The binder covers a face of a YwqK family antitoxin from Winogradskyella, where strands rich in aromatic side chains are bordered by loops bearing acidic residues. It is a helical minibinder of 66 residues.

Target: MKKQLTLIVILLINLMVFGQSQDEKAPEGKIKDHKGYNDAGKLIAEGKIDEGYHKYGKWVYYHYSGVKSQEETYKNWVCVGERKRYFENGKLKEYLLYDDEGNLKECKRYYSNGQLRLESATDGQFDDWNPYFDGTVIMYHENGALMMVGQMEDKKCKGDWVYYNDDGTIKETVDKTGEYFYDD

Starting binder: MERPSFSQLFWRLWYLLGQGDDDDEQDYRQAAETFAQMTPEEQAQLRSADPRLYRRALRAMRRAAR

Predicted starting complex, target first:
């Protein structure tokens, strides 16, 4: 009886402390539906914002043609969950995965023909479109054949990186330890 | 002539920079001009509202200065 009450209190304290790991952001004024337009009056974005222009919930963006260009979700003023970008042809261009704190965890990029071009876990990002790749980095040729496999640790290349011809034969093996890797 | 509203400057900046991986020097120049039209208070509001777009605008300013 006394141990059960103590355990429950400890669990409640741990839950409260664990659940308070991030600042809560109060809306600035009311949250309302919003549509963004370019100077020509074309719809380019829609979702919910407060009066400070902080985004809430699902946001959708459009290419000039009206084809969806991007979708993302906001919670507590940061991007969370899946973020997707699309080519003008409607095919997936980029897939990003954020955790509930807005930290970028995974990146996949595609060719316009729909083939996977790059995949990696991530360790944050150094700008909005350029993650720090982490762990195994894999790239593919447009025909789907393996192009490159390497390792990233602490934002730098580690060990041998293996490059392949589009017929699957090894083109080159290079020790890239200490080098940087970026996907332009 | 009326000064552009924050909303007009925000979405103009988004349209120039928000598609991602395009490196058009004219877009960077126009984005730098758009960002420079914001007051310091409006720039701070942009930073709070969309820190990703804010960082892209700063990059545009640096590229336009070269």
């Amino acid at each position: 009886m006394k141990k059960q009450l103590t355990l429950i209190v400890i669990l409640l304290i741990n839950l409260m402390v664990f659940g308070q790991s991030q600042d809560e952001k109060a809306p600035e004024g009311k949250i309302k539906d919003h549509k963004g337009y370019n100077d020509a009056g074309k719809l380019i974005a829609e979702g919910k914002i407060d009066e400070g222009y902080h985004k809430y919930g699902k946001w959708v963006y459009y290419h000039y043609s009206g084809v969806k260009s991007q979708e993302e979700t906001y919670k507590n003023w940061v991007c969370v969950g899946e973020r997707k970008r699309y080519f003008e042809n409607g095919k997936l261009k980029e897939y990003l995965l954020y955790d509930d704190e807005g930290n970028l965890k995974e990146c996949k990029r595609y060719y316009s023909n729909g083939q996977l071009r790059l995949e990696s876990a991530t360790d944050g990002q150094f700008d909005d479109w350029n993650p720090y790749f982490d762990g195994t980095v894999i790239m593919y040729h447009e025909n789907g054949a393996l192009m490159m496999v390497g390792q990233m640790e602490d934002k730098k290349c580690k060990g041998d990186w293996v490059y392949y011809n589009d017929d699957g034969t090894i083109k080159e093996t290079v020790d890239k330890t200490g080098e940087y890797f970026y996907d332009d | 002539m009326e000064r552009p509203s924050f909303s007009q400057l925000f979405w103009r900046l988004w349209y120039l920079l928000g598609q991602g991986d395009d490196d058009d020097e004219q877009d960077y120049r126009q984005a730098a001009e758009t960002f420079a039209q914001m007051t310091p208070e409006e720039q701070a509001q942009l930073r709070s509202a969309d820190p990703r777009l804010y960082r892209r605008a700063l990059r545009a300013m640096r590229r336009a200065a070269r």

All structures and outcomes here come from computation, with nothing measured by experiment. Each variant is made from the running best and compared with it, and every swap is in the binder.

## Leu17His

Leu17, in helix 1, only grazes target Trp129. With histidine there, the variant is likely a far poorer binder than the running best. No reliable pose emerges. So slight a contact cannot explain this; perhaps the leucine supports the binder's own fold.

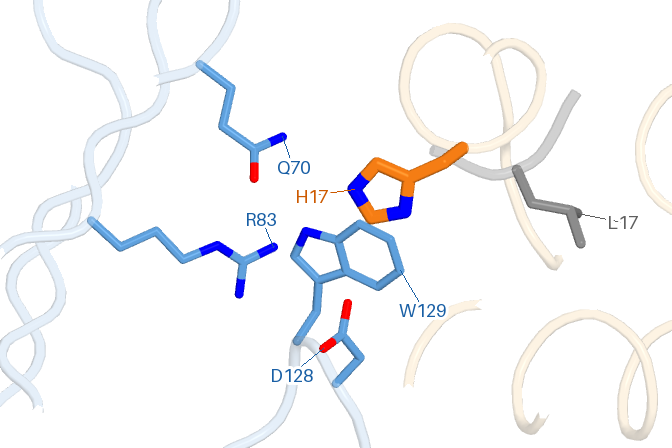
Leu17His laid onto the earlier pose near target Gln70, Arg83, Asp128 and Trp129, with the old side chain gray, the new orange and target residues blue. The close-ups each come from a single predicted structure, whose polar contacts are dashed; the text follows the consensus of the predictions, so the two can differ.

## Asp23Pro

Asp23, in the loop after helix 1, has no stable partner on the target. With proline, predicted engagement intensifies, and this becomes the running best. Pro23 rests against target Trp129. Stiffening the loop or removing a negative charge near the target's acidic residues may also help.

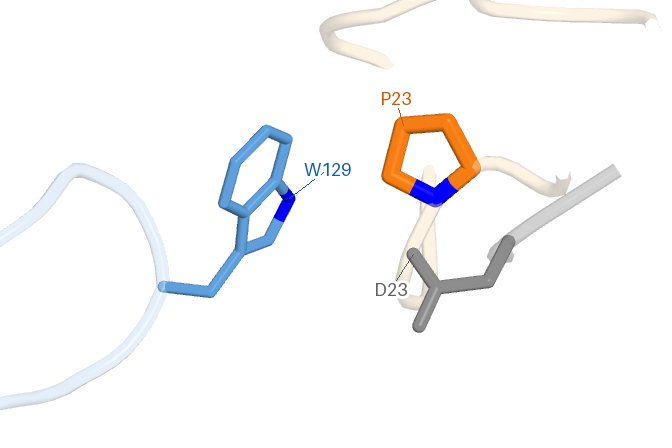
Asp23Pro beside target Trp129.

## Leu17Ile

Leu17, at the edge of target Trp129, now becomes isoleucine. The variant is predicted to bind about equally well, and leucine stays. Ile17 makes no lasting target contact, and Gly18 loses a backbone hydrogen bond to target Gln70. Alongside the histidine result, this suggests that an aliphatic side chain matters here more than touching Trp129.

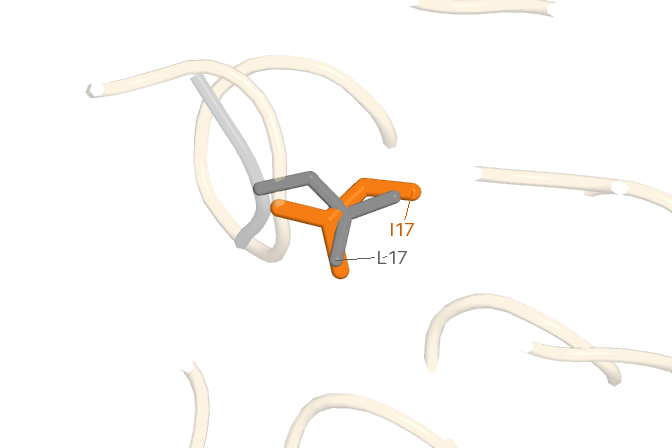
Leu17Ile, with no target residue close enough to draw.

## Asp50Gln

Asp50, in the loop before helix 4, forms a salt bridge with target Lys55. Against the glutamine variant, the predicted advantage goes to the running best by a wide margin. Gln50 touches Lys55 and hydrogen-bonds to the backbone of target Tyr53, but the pose shifts. Binder Trp11 loses its hydrogen bond to target His34 and its contact with Gly36 and Ile44. The charge may help hold the binder in register.

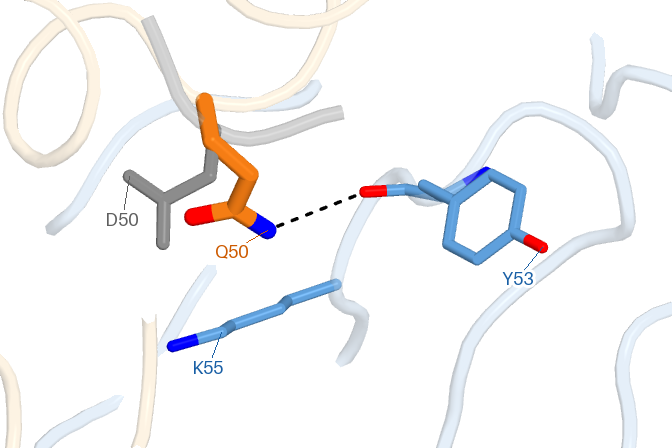
Asp50Gln with target Tyr53 and Lys55.

## Phe6Tyr and Ser48Ala

Phe6, in helix 1, lies against target Tyr53, while Ser48, in helix 3, hydrogen-bonds to target His54. With tyrosine and alanine in their places, predicted affinity falls sharply. Tyr6 still meets Tyr53, but Ala48 merely brushes His54. The missing serine hydroxyl is a plausible cause, though the swaps cannot be separated.

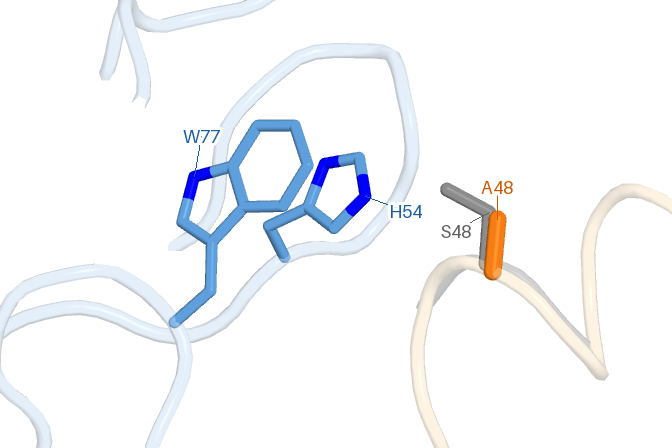
Ser48Ala near target His54 and Trp77.

## Arg52Asp

Arg52, in helix 4, sits close to the like-charged target Arg83. Aspartate here likely makes a far poorer binder. Asp52 does form a salt bridge with Arg83, but binder Arg12 loses its bridge to target Asp39, and Trp11 loses contact with target Ile44. Nearby target Asp128 may repel the new carboxylate, outweighing the local gain.

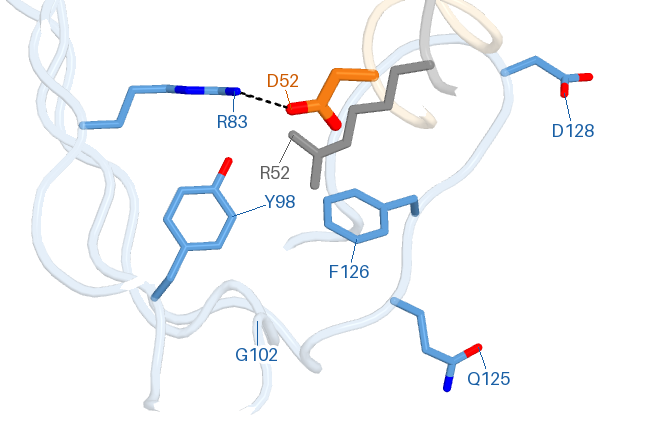
Arg52Asp among target residues including Arg83, Tyr98 and Asp128.

## Ser7Asp

Ser7, in helix 1, hydrogen-bonds to target Tyr53. With aspartate, modelled engagement strengthens, and the swap is carried forward. Asp7 keeps that bond, lies against the ring and also hydrogen-bonds to target His34. The carboxylate's longer reach and extra oxygen probably let it link these side chains.

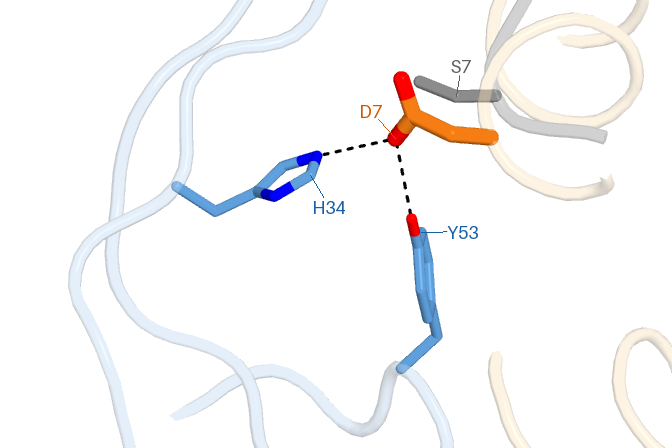
Ser7Asp with target His34 and Tyr53.

## Phe10Tyr

Phe10, in helix 1, also leans on target Tyr53. The tyrosine variant is expected to be about as effective a binder, so phenylalanine stays. Tyr10 trades the ring contact for a hydrogen bond to target Lys55, apparently an even exchange.

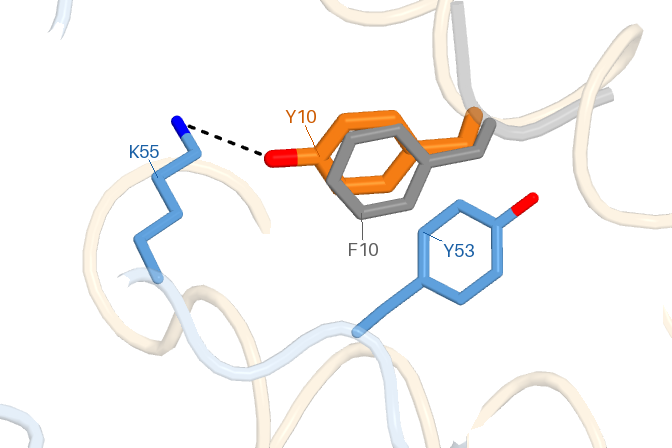
Phe10Tyr with target Tyr53 and Lys55.

## Gly18Met and Gln45Lys

Gly18, in helix 1, now only skims target Gln70, and Gln45, in helix 3, hydrogen-bonds to the backbone of target Glu51. With methionine and lysine installed, the predicted advantage goes to the variant, the new running best. Met18 makes a backbone hydrogen bond to Gln70. Lys45 keeps the Glu51 bond and stretches along target Gly52 and Tyr53. Methionine may steady the helix and lysine covers more surface, but neither can take sole credit.

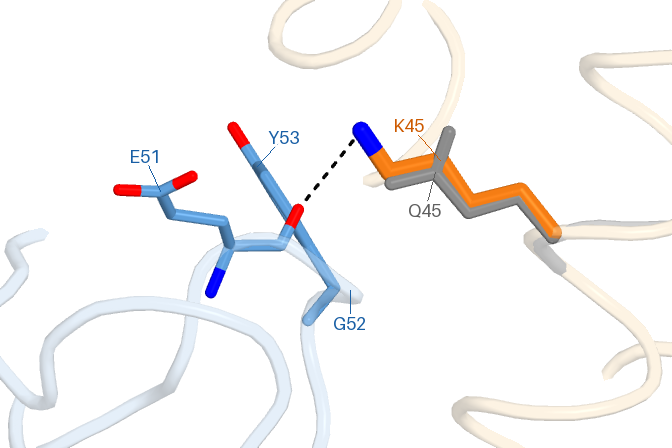
Gln45Lys with target Glu51, Gly52 and Tyr53.

## Phe10Ile

Phe10, still against target Tyr53, becomes isoleucine. Predicted affinity holds steady, and the running best is unchanged. Ile10 touches Tyr53 too, while binder Gln19 gains a hydrogen bond to target His63. An aromatic ring seems unnecessary here.

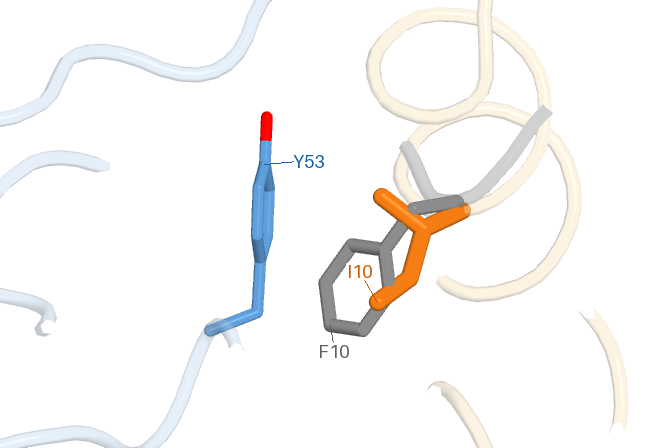
Phe10Ile beside target Tyr53.

## Phe6Trp and Trp11Asp

Phe6 contacts target Tyr53. Trp11, also in helix 1, hydrogen-bonds to target His34 and nestles among His34, Gly36, Ile44, Ala45 and Trp59. Swapping in tryptophan and aspartate respectively likely gives a far poorer binder, with no trustworthy pose. Replacing a large indole with a small charged group on a mostly nonpolar patch is the likelier cause, although extra bulk at position 6 could contribute.

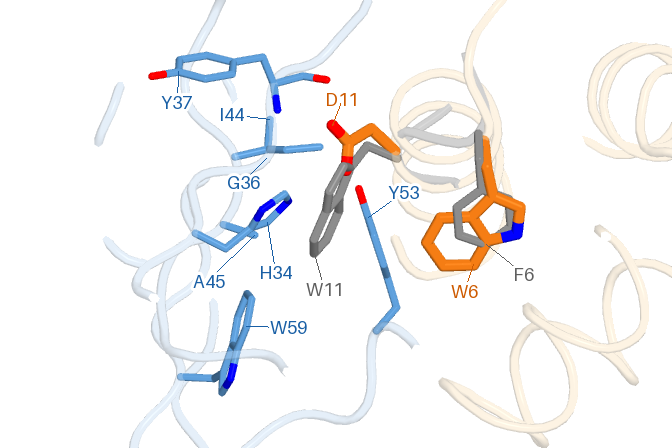
Phe6Trp and Trp11Asp laid onto the earlier pose, near target residues including His34, Ile44, Tyr53 and Trp59.

## Phe6Leu and Met18Glu

Phe6 rests on target Tyr53, and the Met18 backbone bonds to target Gln70. With leucine and glutamate, predicted engagement fades. Leu6 still reaches Tyr53, but Glu18 has no stable contact, and binder Lys45 lets go of target Glu51, Gly52 and Tyr53. Either the smaller side chain or the new charge could be unsettling the fit.

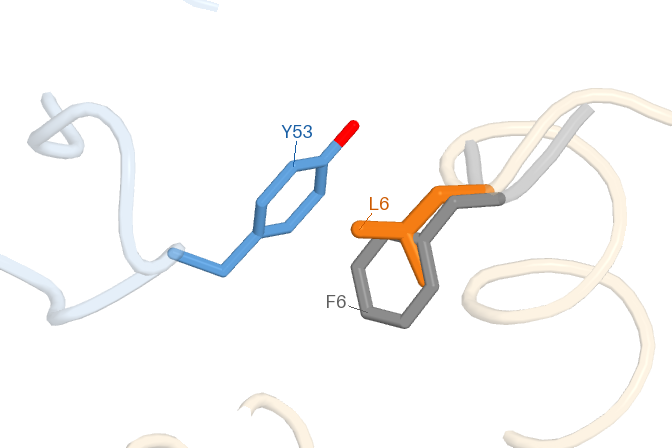
Phe6Leu beside target Tyr53.

## Met18Leu and Glu25Asp

Met18 bonds to target Gln70 through its backbone, while Glu25, in helix 2, has no regular target partner. The leucine and aspartate variant is predicted to bind about as well and is not adopted. Leu18 preserves the bond, which needs no particular side-chain group, and Asp25 likewise stays clear of the target.

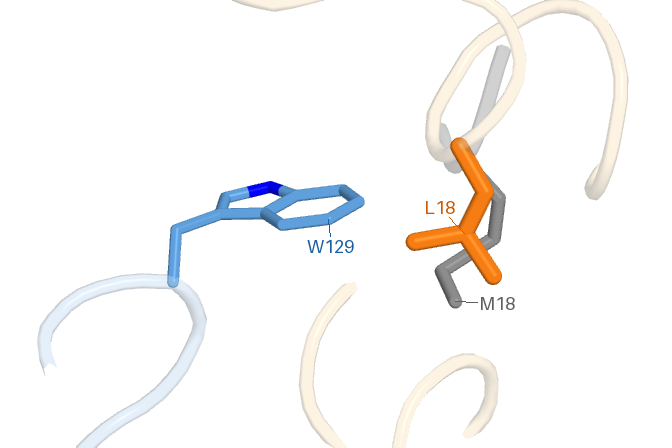
Met18Leu near target Trp129.

## Phe10Asn and Pro23Leu

Phe10 touches target Tyr53, and Pro23 touches target Trp129. Asparagine and leucine at these positions give a predicted tie, so the running best stands. Asn10 hardly reaches Tyr53 and Leu23 loses Trp129, while binder Gln19 gains hydrogen bonds to target His63 and the Tyr62 backbone. These may compensate, or the earlier gain at position 23 may owe more to removing aspartate than to proline itself.

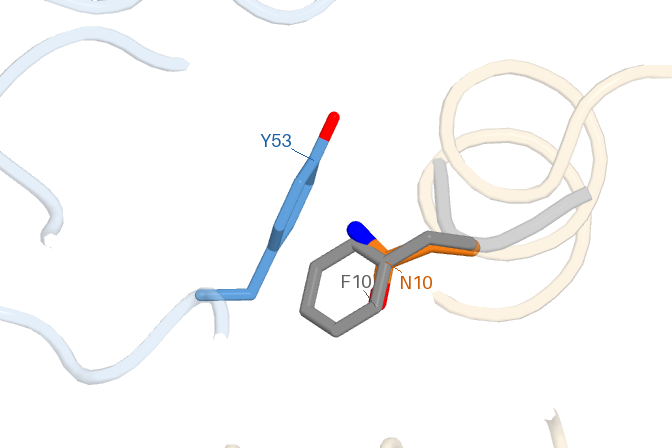
Phe10Asn beside target Tyr53.

## Lys45His and Arg59Tyr

Lys45 runs along target Glu51, Gly52 and Tyr53, and Arg59, in helix 4, lies against target Trp129. With histidine and tyrosine, predicted affinity drops. Tyr59 retains Trp129, but His45 holds only Gly52, hydrogen-bonding to its backbone. Shorter reach could be responsible, as could the loss of positive charge at either position near acidic target loops.

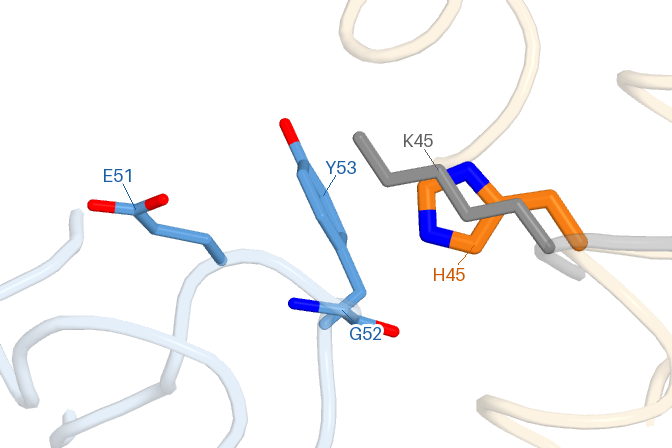
Lys45His with target Glu51, Gly52 and Tyr53.

## What the target favors

The overall best carries Ser7Asp, Gly18Met, Asp23Pro and Gln45Lys. It is predicted to bind far better than the starting design, with a confidently modelled interface.

Final binder: MERPSFDQLFWRLWYLLMQGDDPDEQDYRQAAETFAQMTPEEQAKLRSADPRLYRRALRAMRRAAR

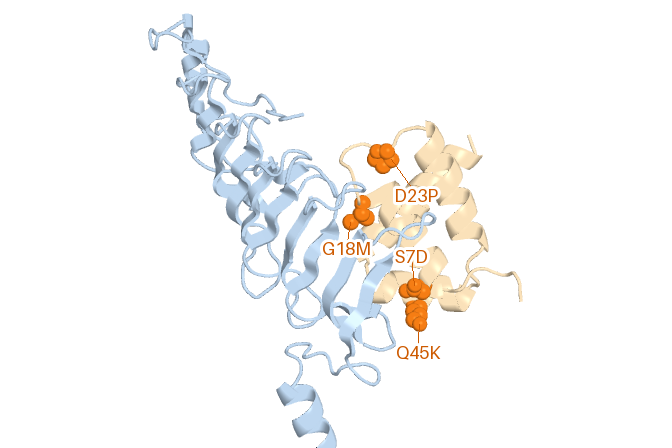
The final complex, with the target pale blue, the binder pale orange and side chains changed from the start as orange spheres.

The predictions favor a large aromatic at binder position 11, seated by target His34, Ile44 and Trp59, and aspartate at 7 to link target His34 and Tyr53. They also favor phenylalanine at 6 and a long basic side chain at 45 around target Tyr53, and serine at 48 for target His54, though these, like Trp11, were changed only in pairs. Arginines on helix 4 suit the target loop bearing Asp128 and Trp129.

Binder position 17 appears to need an aliphatic residue, positions 18 and 23 accept uncharged, nonpolar ones, and position 10 is permissive. The models argue against histidine at 17, glutamine in place of Asp50, and acidic residues at 23 and 52, and probably at 11 and 18. Even a new salt bridge or hydrogen bond can accompany weaker predicted binding when helix 1 loses contacts elsewhere.